# Varying an antibody Fv against a replicative DNA helicase

The target is a replicative DNA helicase from Bacillaceae, an enzyme that unwinds DNA for copying. The sequence used may represent a single domain.

Target: MNLAEKSFLGSLIKADYLLKDTVIQPEQLESTRHQKLMRRMVELKRAGKNIDLISLTTLPDLESFGGMSYLAELLSYADLEKFDGTEKLILELWKEREKRNILTRAAMNDWEIVKVIAELDKTNQSKNEAV

Starting Fv: VH: QVQLVQSGAEVKKPGASVKVSCKAFGYTLISYYIHWVRQAPGQGLEWVGWIYPGSGNTNYAQKFQGRVTMTRDTSISTAYMELSRLRSDDTAVYYCARGPLLHDHLDIWGQGTMVTVSS VL: DIQMTQSPSSVSASVGDRVTIACRASESISNELNWYQQRPGKAPQLLIYAASTLQSGVPSRFSGSGSGTDFTLTINSLQPEDFATYYCQQEYKGPLTFGGGTKLEIK

Structure prediction before any mutation:
Amino acid sequence: MNLAEKSFLGSLIKADYLLKDTVIQPEQLESTRHQKLMRRMVELKRAGKNIDLISLTTLPDLESFGGMSYLAELLSYADLEKFDGTEKLILELWKEREKRNILTRAAMNDWEIVKVIAELDKTNQSKNEAV
Amino acid sequence: QVQLVQSGAEVKKPGASVKVSCKAFGYTLISYYIHWVRQAPGQGLEWVGWIYPGSGNTNYAQKFQGRVTMTRDTSISTAYMELSRLRSDDTAVYYCARGPLLHDHLDIWGQGTMVTVSS
Amino acid sequence: DIQMTQSPSSVSASVGDRVTIACRASESISNELNWYQQRPGKAPQLLIYAASTLQSGVPSRFSGSGSGTDFTLTINSLQPEDFATYYCQQEYKGPLTFGGGTKLEIK
């Protein structure tokens, strides 16, 4: 679970061109720390900066991500050859979390079964566009 | 089904402020940037700025710096643009539009909000 | 800021005609050029991004080409719904800038 997200983020630090091609949205990561870090990567890239250890250490909230030592840990999990497989795993795990959320909301709000089936179907068929 | 729905037309006097809302339907607000683009009557399109609803980060065209504020409320999937110290040449239709996180092509537009500034 | 110049500012054409609209950037913008259609009284709609990629749902009679500073939008076999104003927009460097528009009118 977090190993897939560590590998994903580490691969982005190692090869930042992957950020433009990824189909994973920041909110699809489970770890809120990882979501925030990916949003900072997006912001850096839009500002015309590379994503690497140097640029990430300039972030004012760096310590909230575990500092330099955590960034180095993420980079140690980088695996460019498995990047596509890692994205698929993250997306499938996100789909499973969303299905659980849908069932919880359905029970709390007494949704009709047709609505429950429709929402679960949408989640199963979800495809993301590149970022 | 994916759409942006904006608040209604506004008539303002010079010196006032206006706040336009832009509610997202059919997609997750924080997955895209929201841009604001205006169009004076009979004129072309002018970019005002963007907000990244996921972080709240903003970027404004220099001409609006100091007069525009873009915000969002993710709990109701809504972005806002506030323009202060209005002048008659701020009379325009104001559009919100979404763009991908790393590209600036604007694939979904709101219906527009007419803001009229007159004495 | 990158200036975007469209030509012509207006064009008259008939249903079935082929129309080409030009857009020139004041500096190289690679392929980072988008095209929009705006029908009277409506919001703009994205037609083409990355100079030549059709947006989902856009008819194949629309095409875009160019790179660097010179770009064209071509509409093959005009339909009644194509009479609108067309804008180019660059995304190479902030601030985002639009061309002045090309109004396509029925002859």
């Amino acid at each position: 679970m977090n190993l897939a997200e560590k590998s994903f983020l580490g691969s982005l630090i190692k090869a930042d061109y992957l950020l433009k091609d990824t189909v994973i949205q920041p909110e699809q990561l489970e770890s809120t720390r990882h979501q925030k870090l990916m949003r900072r990567m997006v912001e850096l890239k839009r500002a015309g900066k590379n994503i690497d250890l140097i640029s990430l250490t300039t972030l004012p909230d760096l310590e909230s991500f575990g500092g330099m030592s955590y960034l180095a840990e993420l980079l140690s999990y980088a695996d460019l050859e498995k990047f596509d497989g890692t994205e698929k795993l993250i997306l499938e795990l996100w789909k499973e979390r969303e299905k659980r959320n849908i069932l919880t909301r359905a029970a709390m709000n007494d949704w009709e079964i047709v609505k429950v089936i429709a929402e679960l179907d949408k989640t199963n068929q979800s495809k993301n566009e590149a970022v | 089904q994916v759409q942006l729905v904006q608040s209604g037309a506004e008539v303002k006097k010079p010196g006032a402020s206006v706040k336009v809302s832009c509610k997202a339907f059919g997609y997750t607000l924080i997955s895209y940037y929201i841009h604001w683009v205006r169009q004076a009557p009979g004129q072309g399109l002018e970019w005002v700025g963007w907000i990244y609803p996921g972080s709240g980060n903003t970027n404004y065209a220099q001409k609006f710096q100091g007069r525009v504020t873009m915000t969002r409320d993710t709990s109701i999937s809504t972005a806002y643009m506030e323009l202060s110290r209005l002048r008659s040449d701020d009379t325009a239709v104001y559009y919100c539009a979404r763009g991908p996180l790393l590209h600036d092509h604007l694939d979904i537009w709101g219906q527009g909000t007419m803001v009229t500034v007159s004495s | 800021d990158i200036q975007m110049t469209q030509s012509p500012s207006s064009v008259s054409a008939s249903v079935g005609d082929r129309v080409t609209i030009a857009c020139r950037a004041s500096e190289s913008i690679s392929n980072e050029l988008n095209w929009y259609q705006q029908r009277p009284g409506k919001a703009p709609q994205l037609l083409i991004y990355a100079a030549s990629t059709l947006q989902s749902g856009v008819p194949s009679r629309f095409s875009g080409s160019g790179s660097g500073t010179d770009f064209t939008l071509t509409i093959n076999s005009l339909q009644p719904e194509d009479f609108a104003t067309y804008y180019c927009q660059q995304e190479y460097k902030g601030p985002l800038t639009f061309g002045g528009g090309t109004k396509l009118e029925i002859k």

The site is largely helical, combining nonpolar L19, P26 and V42 with charged K20, E27, R39, E43 and R46, beside a terminal loop ending in V131. Binder residues are labelled VH or VL and numbered sequentially along each chain; unlabelled residues belong to the target. All structures and effects on binding are computed, not measured.

## 1. VH 52

Changing Y to Q at VH position 52 is predicted to destabilize the complex severely. The tyrosine lies against target R39 and E43, whereas the mutant has no reliable binding mode. Glutamine probably cannot replace the ring's broad surface.

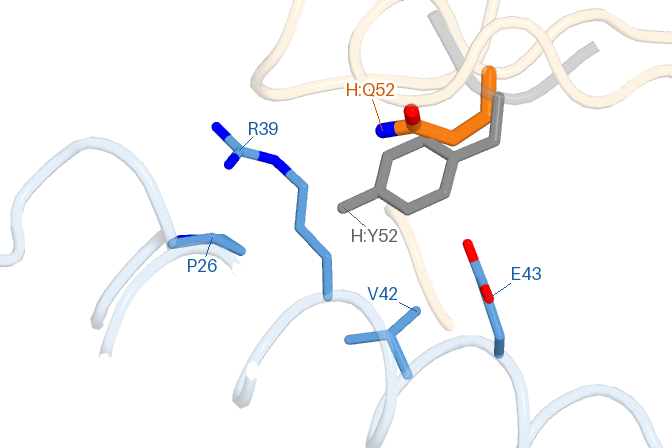
Y to Q at VH 52 near target R39 and E43, with the old side chain gray, the new one orange and target residues blue. Here and below, any dashes link polar atoms that lie close in one sampled model; the text follows the consensus of the predictions, so the two can differ.

## 2. VH 31, 50 and 103

This mutant combines S to V at VH position 31, W to Y at 50 and H to Y at 103, and ranks far lower. Valine cannot keep the serine's hydrogen bond to E27, while the other two original residues only graze the target. The mutant's placement is uncertain, and no single cause can be isolated.

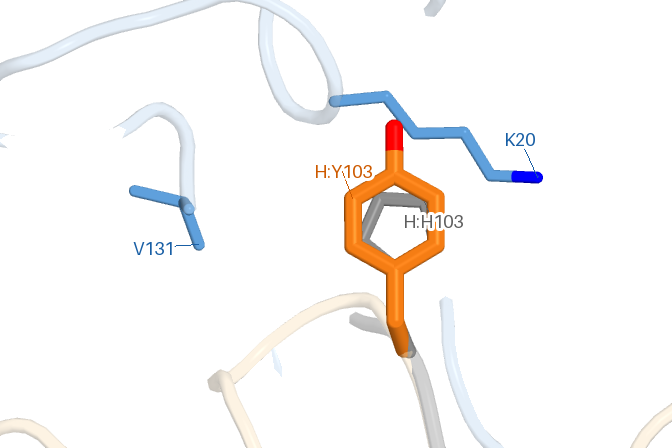
H to Y at VH 103, overlaid on the earlier pose near target K20 and V131.

## 3. VH 102

With L to Y at VH position 102, predicted affinity falls sharply. Leucine nestles among L19, K20, V42, K45 and V131. The mutant finds no convincing fit, suggesting that this pocket cannot accommodate a large ring.

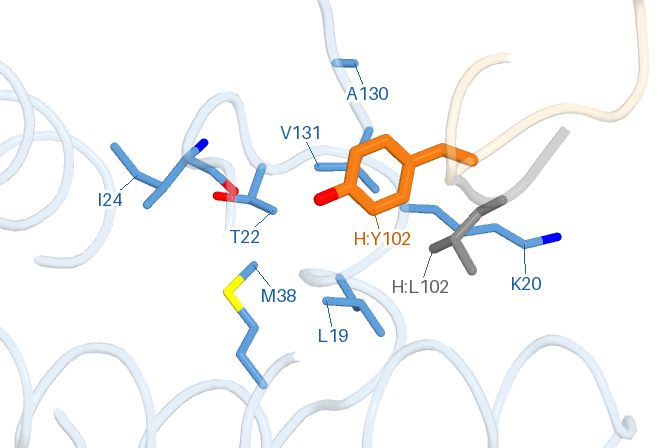
L to Y at VH 102, overlaid on the earlier pose near target L19, K20 and V131.

## 4. VH 30, 32 and 102

Together, I to N at VH position 30, Y to R at 32 and L to N at 102 are predicted to be strongly deleterious. Originally, isoleucine meets E27 and tyrosine brushes E129. No dependable complex emerges, perhaps because asparagine suits the leucine's nonpolar pocket poorly.

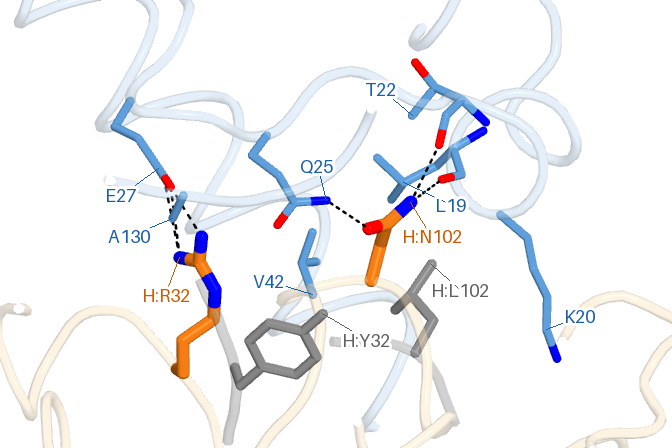
L to N at VH 102 and Y to R at VH 32, with target L19, E27 and V42.

## 5. VH 57, 101 and 102

The mutant with N to Y at VH position 57, L to Y at 101 and L to V at 102 ranks lower. The asparagine rests on E43, and the leucines share V42 and V131. The new contacts are uncertain, but resizing both leucines may spoil their fit.

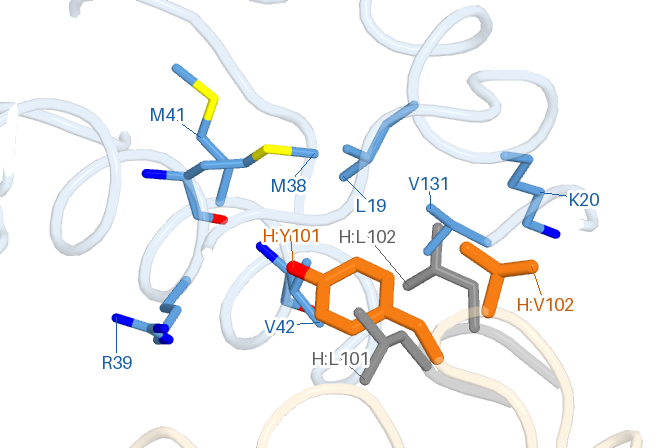
L to V at VH 102 and L to Y at VH 101, overlaid on the earlier pose near target V42 and V131.

## 6. VH 54

Mutating G to Y at VH position 54 is predicted to stabilize the complex. Glycine hardly reaches R39, while tyrosine lies against it, plausibly supplying useful surface. Elsewhere, VH L102 and VH H103 gain hydrogen bonds to the backbones of V131 and K20, although VH I30 leaves E27 and VH Y52 leaves R39. This becomes the running best.

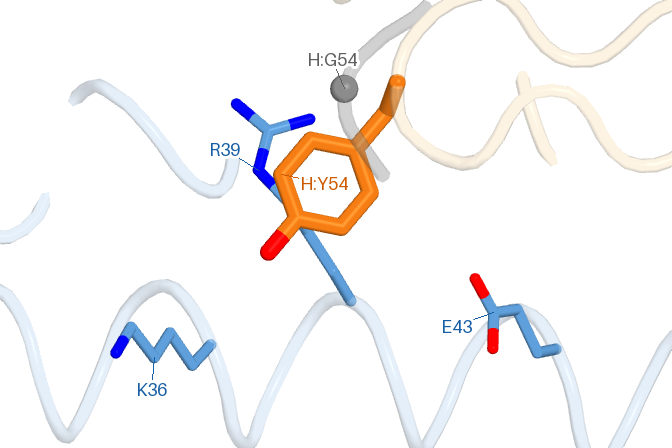
G to Y at VH 54, with target K36, R39 and E43.

## 7. VH 101 and 107, VL 55

Combining L to M at VH position 101, D to K at VH 107 and Q to D at VL 55 lowers predicted affinity. Methionine keeps the leucine's contacts and adds Q25. The other positions, formerly near E129, make no lasting contact. Hydrogen bonds appear at Q25 and R39, but three from CDR-H3 to K20, R46 and V131 disappear, which may outweigh the gains.

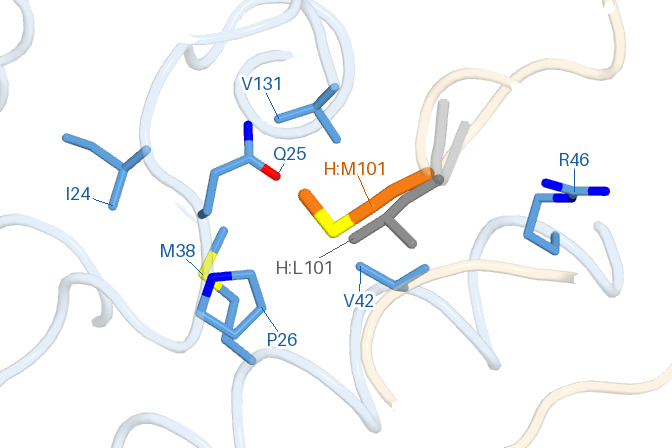
L to M at VH 101, with target Q25, P26, V42 and V131.

## 8. VH 33

The mutation Y to G at VH position 33 is predicted to be deleterious. Glycine gives up the tyrosine's contact with R46. VH W50 now meets that arginine, but VH P100 loses its hydrogen bond to it, and VH L101 leaves P26 and V131. A side chain here seems to support neighbouring contacts.

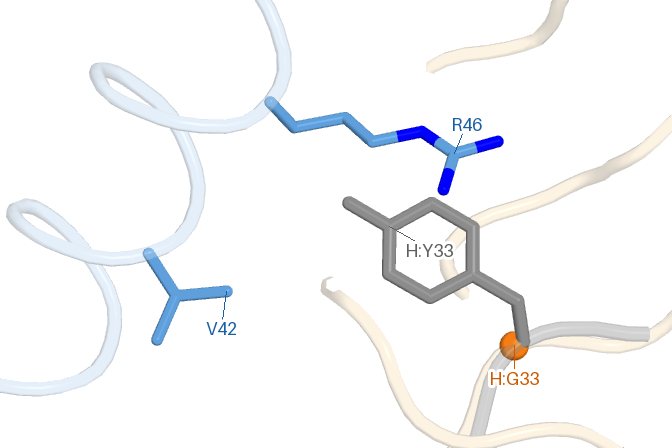
Y to G at VH 33, with target V42 and R46.

## 9. VH 100, 102 and 103

With P to S at VH position 100, L to R at 102 and H to Y at 103, the design ranks much lower. All three original residues engage R46, and the mutant cannot be placed reliably. An arginine amid K20, K45 and R46 may be repelled.

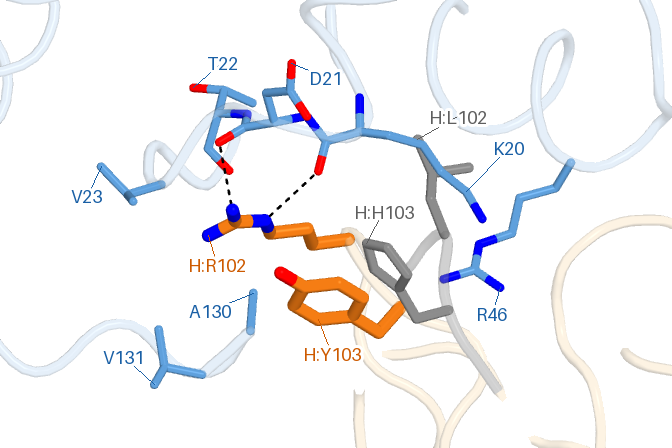
L to R at VH 102 and H to Y at VH 103, with target K20, R46 and V131.

## 10. VH 101, 102 and 104

Introducing L to V at VH position 101, L to K at 102 and D to N at 104 is predicted to destabilize the complex greatly. The new geometry is unclear. Both leucines' nonpolar contacts are at risk, and neutral asparagine cannot preserve the aspartate's salt bridge with R46.

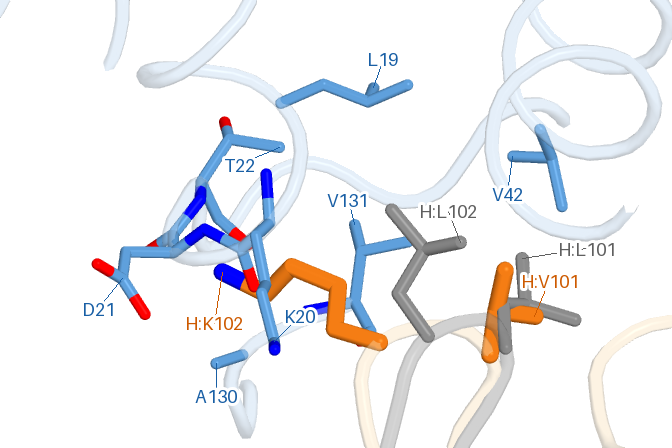
L to K at VH 102 and L to V at VH 101, overlaid on the earlier pose near target K20, V42 and V131.

## 11. VH 33, 54 and 103

This mutant combines Y to M at VH position 33, Y to A at 54 and H to W at 103, and ranks far higher. Methionine still covers R46, tryptophan retains the histidine's contacts with K20, R46 and A130, and alanine largely releases R39. VH I30, VH W50 and VH Y52 settle against E27, R46 and R39, respectively. That repacking may explain the gain, though no mutation can be credited alone. All three enter the running best.

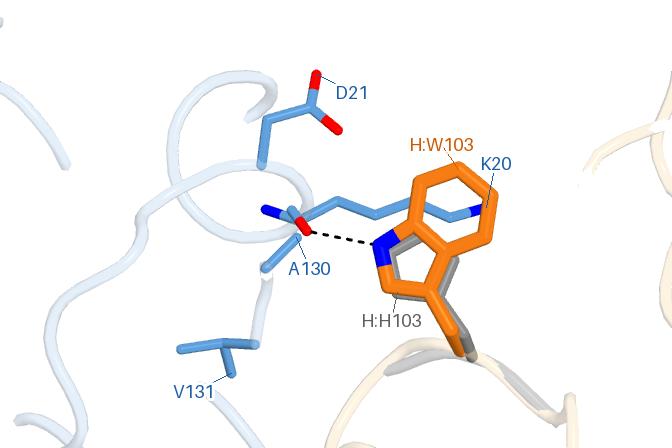
H to W at VH 103, with target K20, D21 and A130.

## 12. VH 52 and 102, VL 32

After Y to K at VH position 52, L to D at VH 102 and E to D at VL 32, predicted affinity falls steeply. No trustworthy arrangement results. Possible costs include removing the ring against R39, V42 and E43, burying charge in the leucine's pocket, and shortening the salt-bridge partner of K20.

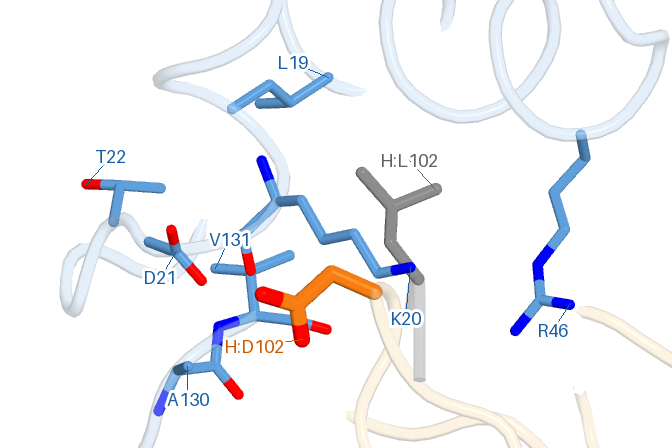
L to D at VH 102, overlaid on the earlier pose near target L19, K20 and V131.

## 13. VH 100, 101 and 107

The set P to K at VH position 100, L to H at 101 and D to N at 107 is predicted to be highly deleterious. The binding mode becomes uncertain. Relieving repulsion near E129 apparently cannot offset disturbing the proline, whose backbone bonds to R46, and the leucine against P26, V42 and V131.

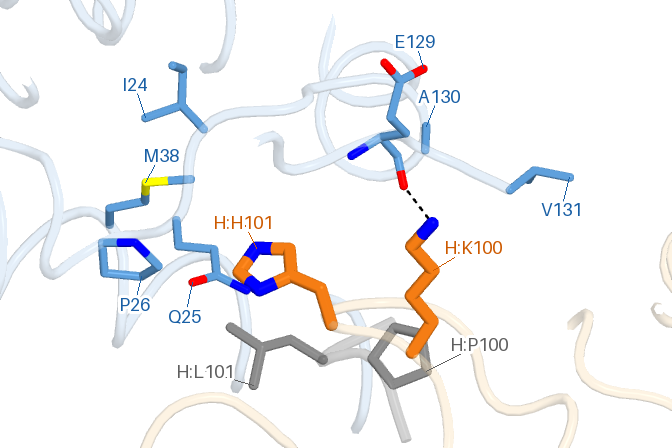
L to H at VH 101 and P to K at VH 100, with target P26, E129 and V131.

## 14. VH 52, 54 and 107

Carrying Y to K at VH position 52, A to W at 54 and D to I at 107, this mutant ranks far lower. Its contacts cannot be assigned. Of the original residues, tyrosine engages the target most, so replacing its ring with a positive charge beside R39 is a plausible cause.

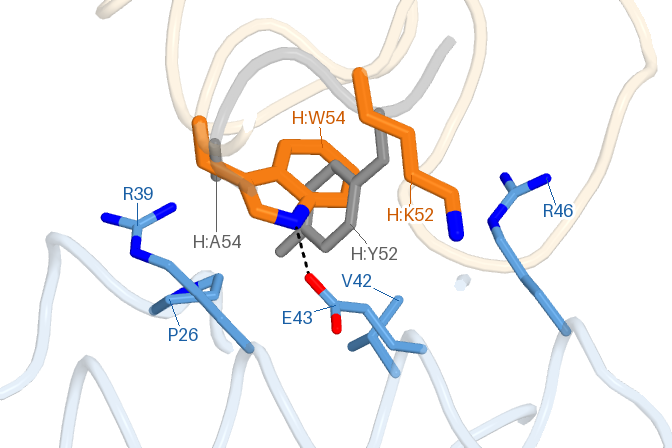
Y to K at VH 52 and A to W at VH 54, with target R39, V42 and E43.

## 15. VH 102

Changing L to I at VH position 102 is predicted to be about neutral. Isoleucine keeps the backbone hydrogen bond with V131 and every packing partner except R46. The pocket appears to accept either equally sized nonpolar side chain. The running best retains leucine.

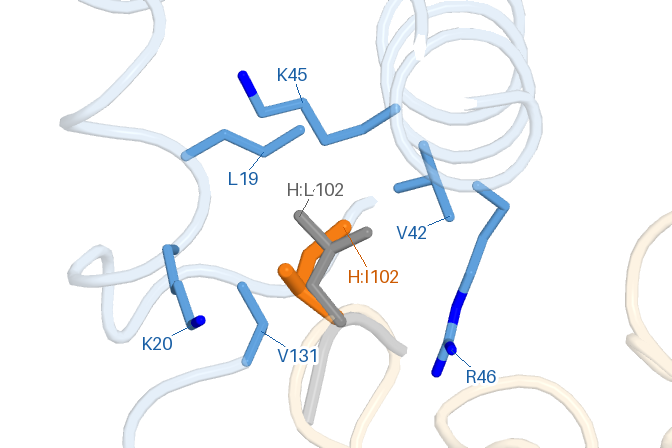
L to I at VH 102, with target L19, V42, K45 and V131.

## 16. VH 31 and 101, VL 32

With S to Y at VH position 31, L to D at VH 101 and E to A at VL 32, predicted affinity drops greatly. The serine contacts Q25 and E27; the mutant's contacts are unresolved. Aspartate probably suits the P26 and V42 patch poorly, and alanine cannot form the glutamate's salt bridge with K20.

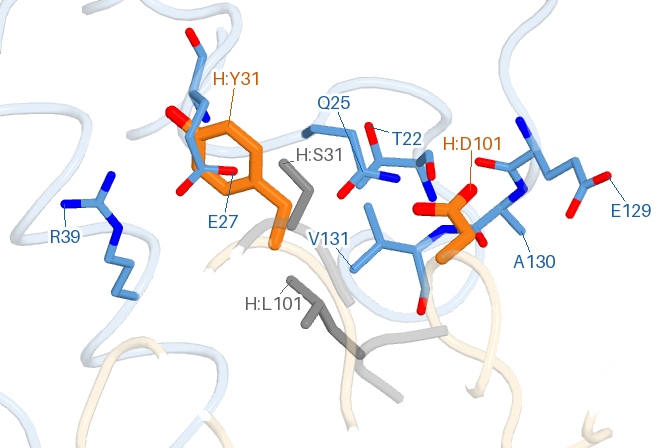
L to D at VH 101 and S to Y at VH 31, overlaid on the earlier pose near target Q25, E27 and V131.

## 17. VH 31, 54 and 103

Together, S to D at VH position 31, A to Y at 54 and W to H at 103 are predicted to be beneficial. Aspartate trades the hydrogen bond to E27 for a salt bridge with R39, despite remaining near the negative E27. Tyrosine covers R39 and R40, and histidine preserves the tryptophan's contacts. VH Y52 gains a hydrogen bond to the R39 backbone, while VH N57 replaces VH S55 in bonding to E43. Fuller engagement of R39 may explain the joint effect. This becomes the running best.

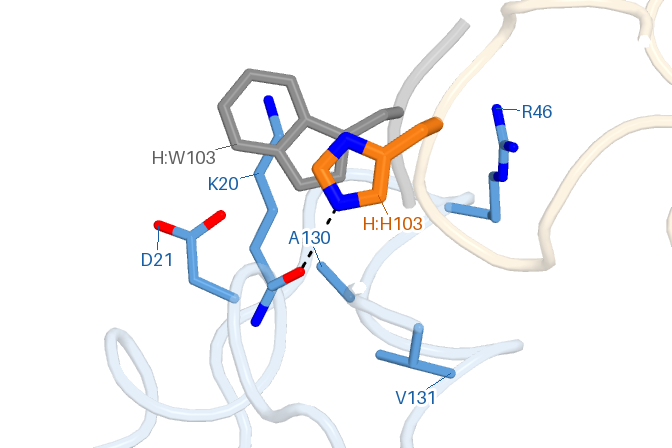
W to H at VH 103, with target K20, R46 and A130.

## What the predictions favor

Mutant 17 is the best overall and ranks far above the start. Its net mutations are S to D at VH position 31, Y to M at 33 and G to Y at 54.

Final Fv: VH: QVQLVQSGAEVKKPGASVKVSCKAFGYTLIDYMIHWVRQAPGQGLEWVGWIYPYSGNTNYAQKFQGRVTMTRDTSISTAYMELSRLRSDDTAVYYCARGPLLHDHLDIWGQGTMVTVSS VL: DIQMTQSPSSVSASVGDRVTIACRASESISNELNWYQQRPGKAPQLLIYAASTLQSGVPSRFSGSGSGTDFTLTINSLQPEDFATYYCQQEYKGPLTFGGGTKLEIK

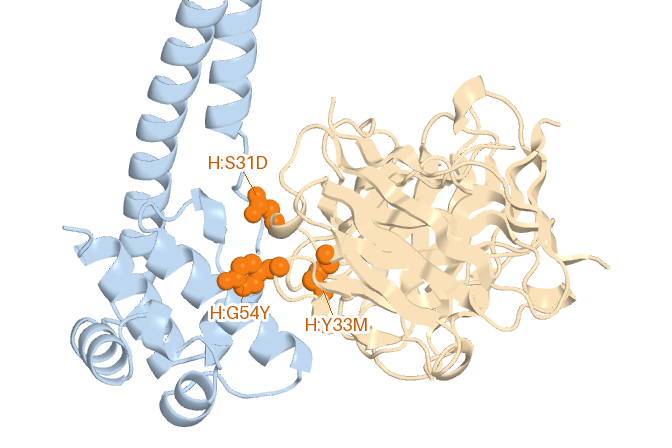
The final complex, with the target pale blue, the binder pale orange and side chains differing from the start as orange spheres.

The predictions favor a nonpolar CDR-H3 tip: leucine at VH 101 and leucine or isoleucine at VH 102, against V42 and V131. Histidine or tryptophan at VH 103 can engage K20. Around R39, they favor an aromatic ring at VH 52, while the value of tyrosine at VH 54 may depend on accompanying mutations. R46 appears to need a substantial side chain, such as methionine or tyrosine, at VH 33.

In the best model, acidic VH D31, VH D104 and VL E32 pair with R39, R46 and K20, though none is tested alone. The predictions argue against glycine at VH 33, glutamine at VH 52 and tyrosine at VH 102. Combined mutations also suggest avoiding lysine at VH 52 and polar or charged side chains at VH 101 and 102.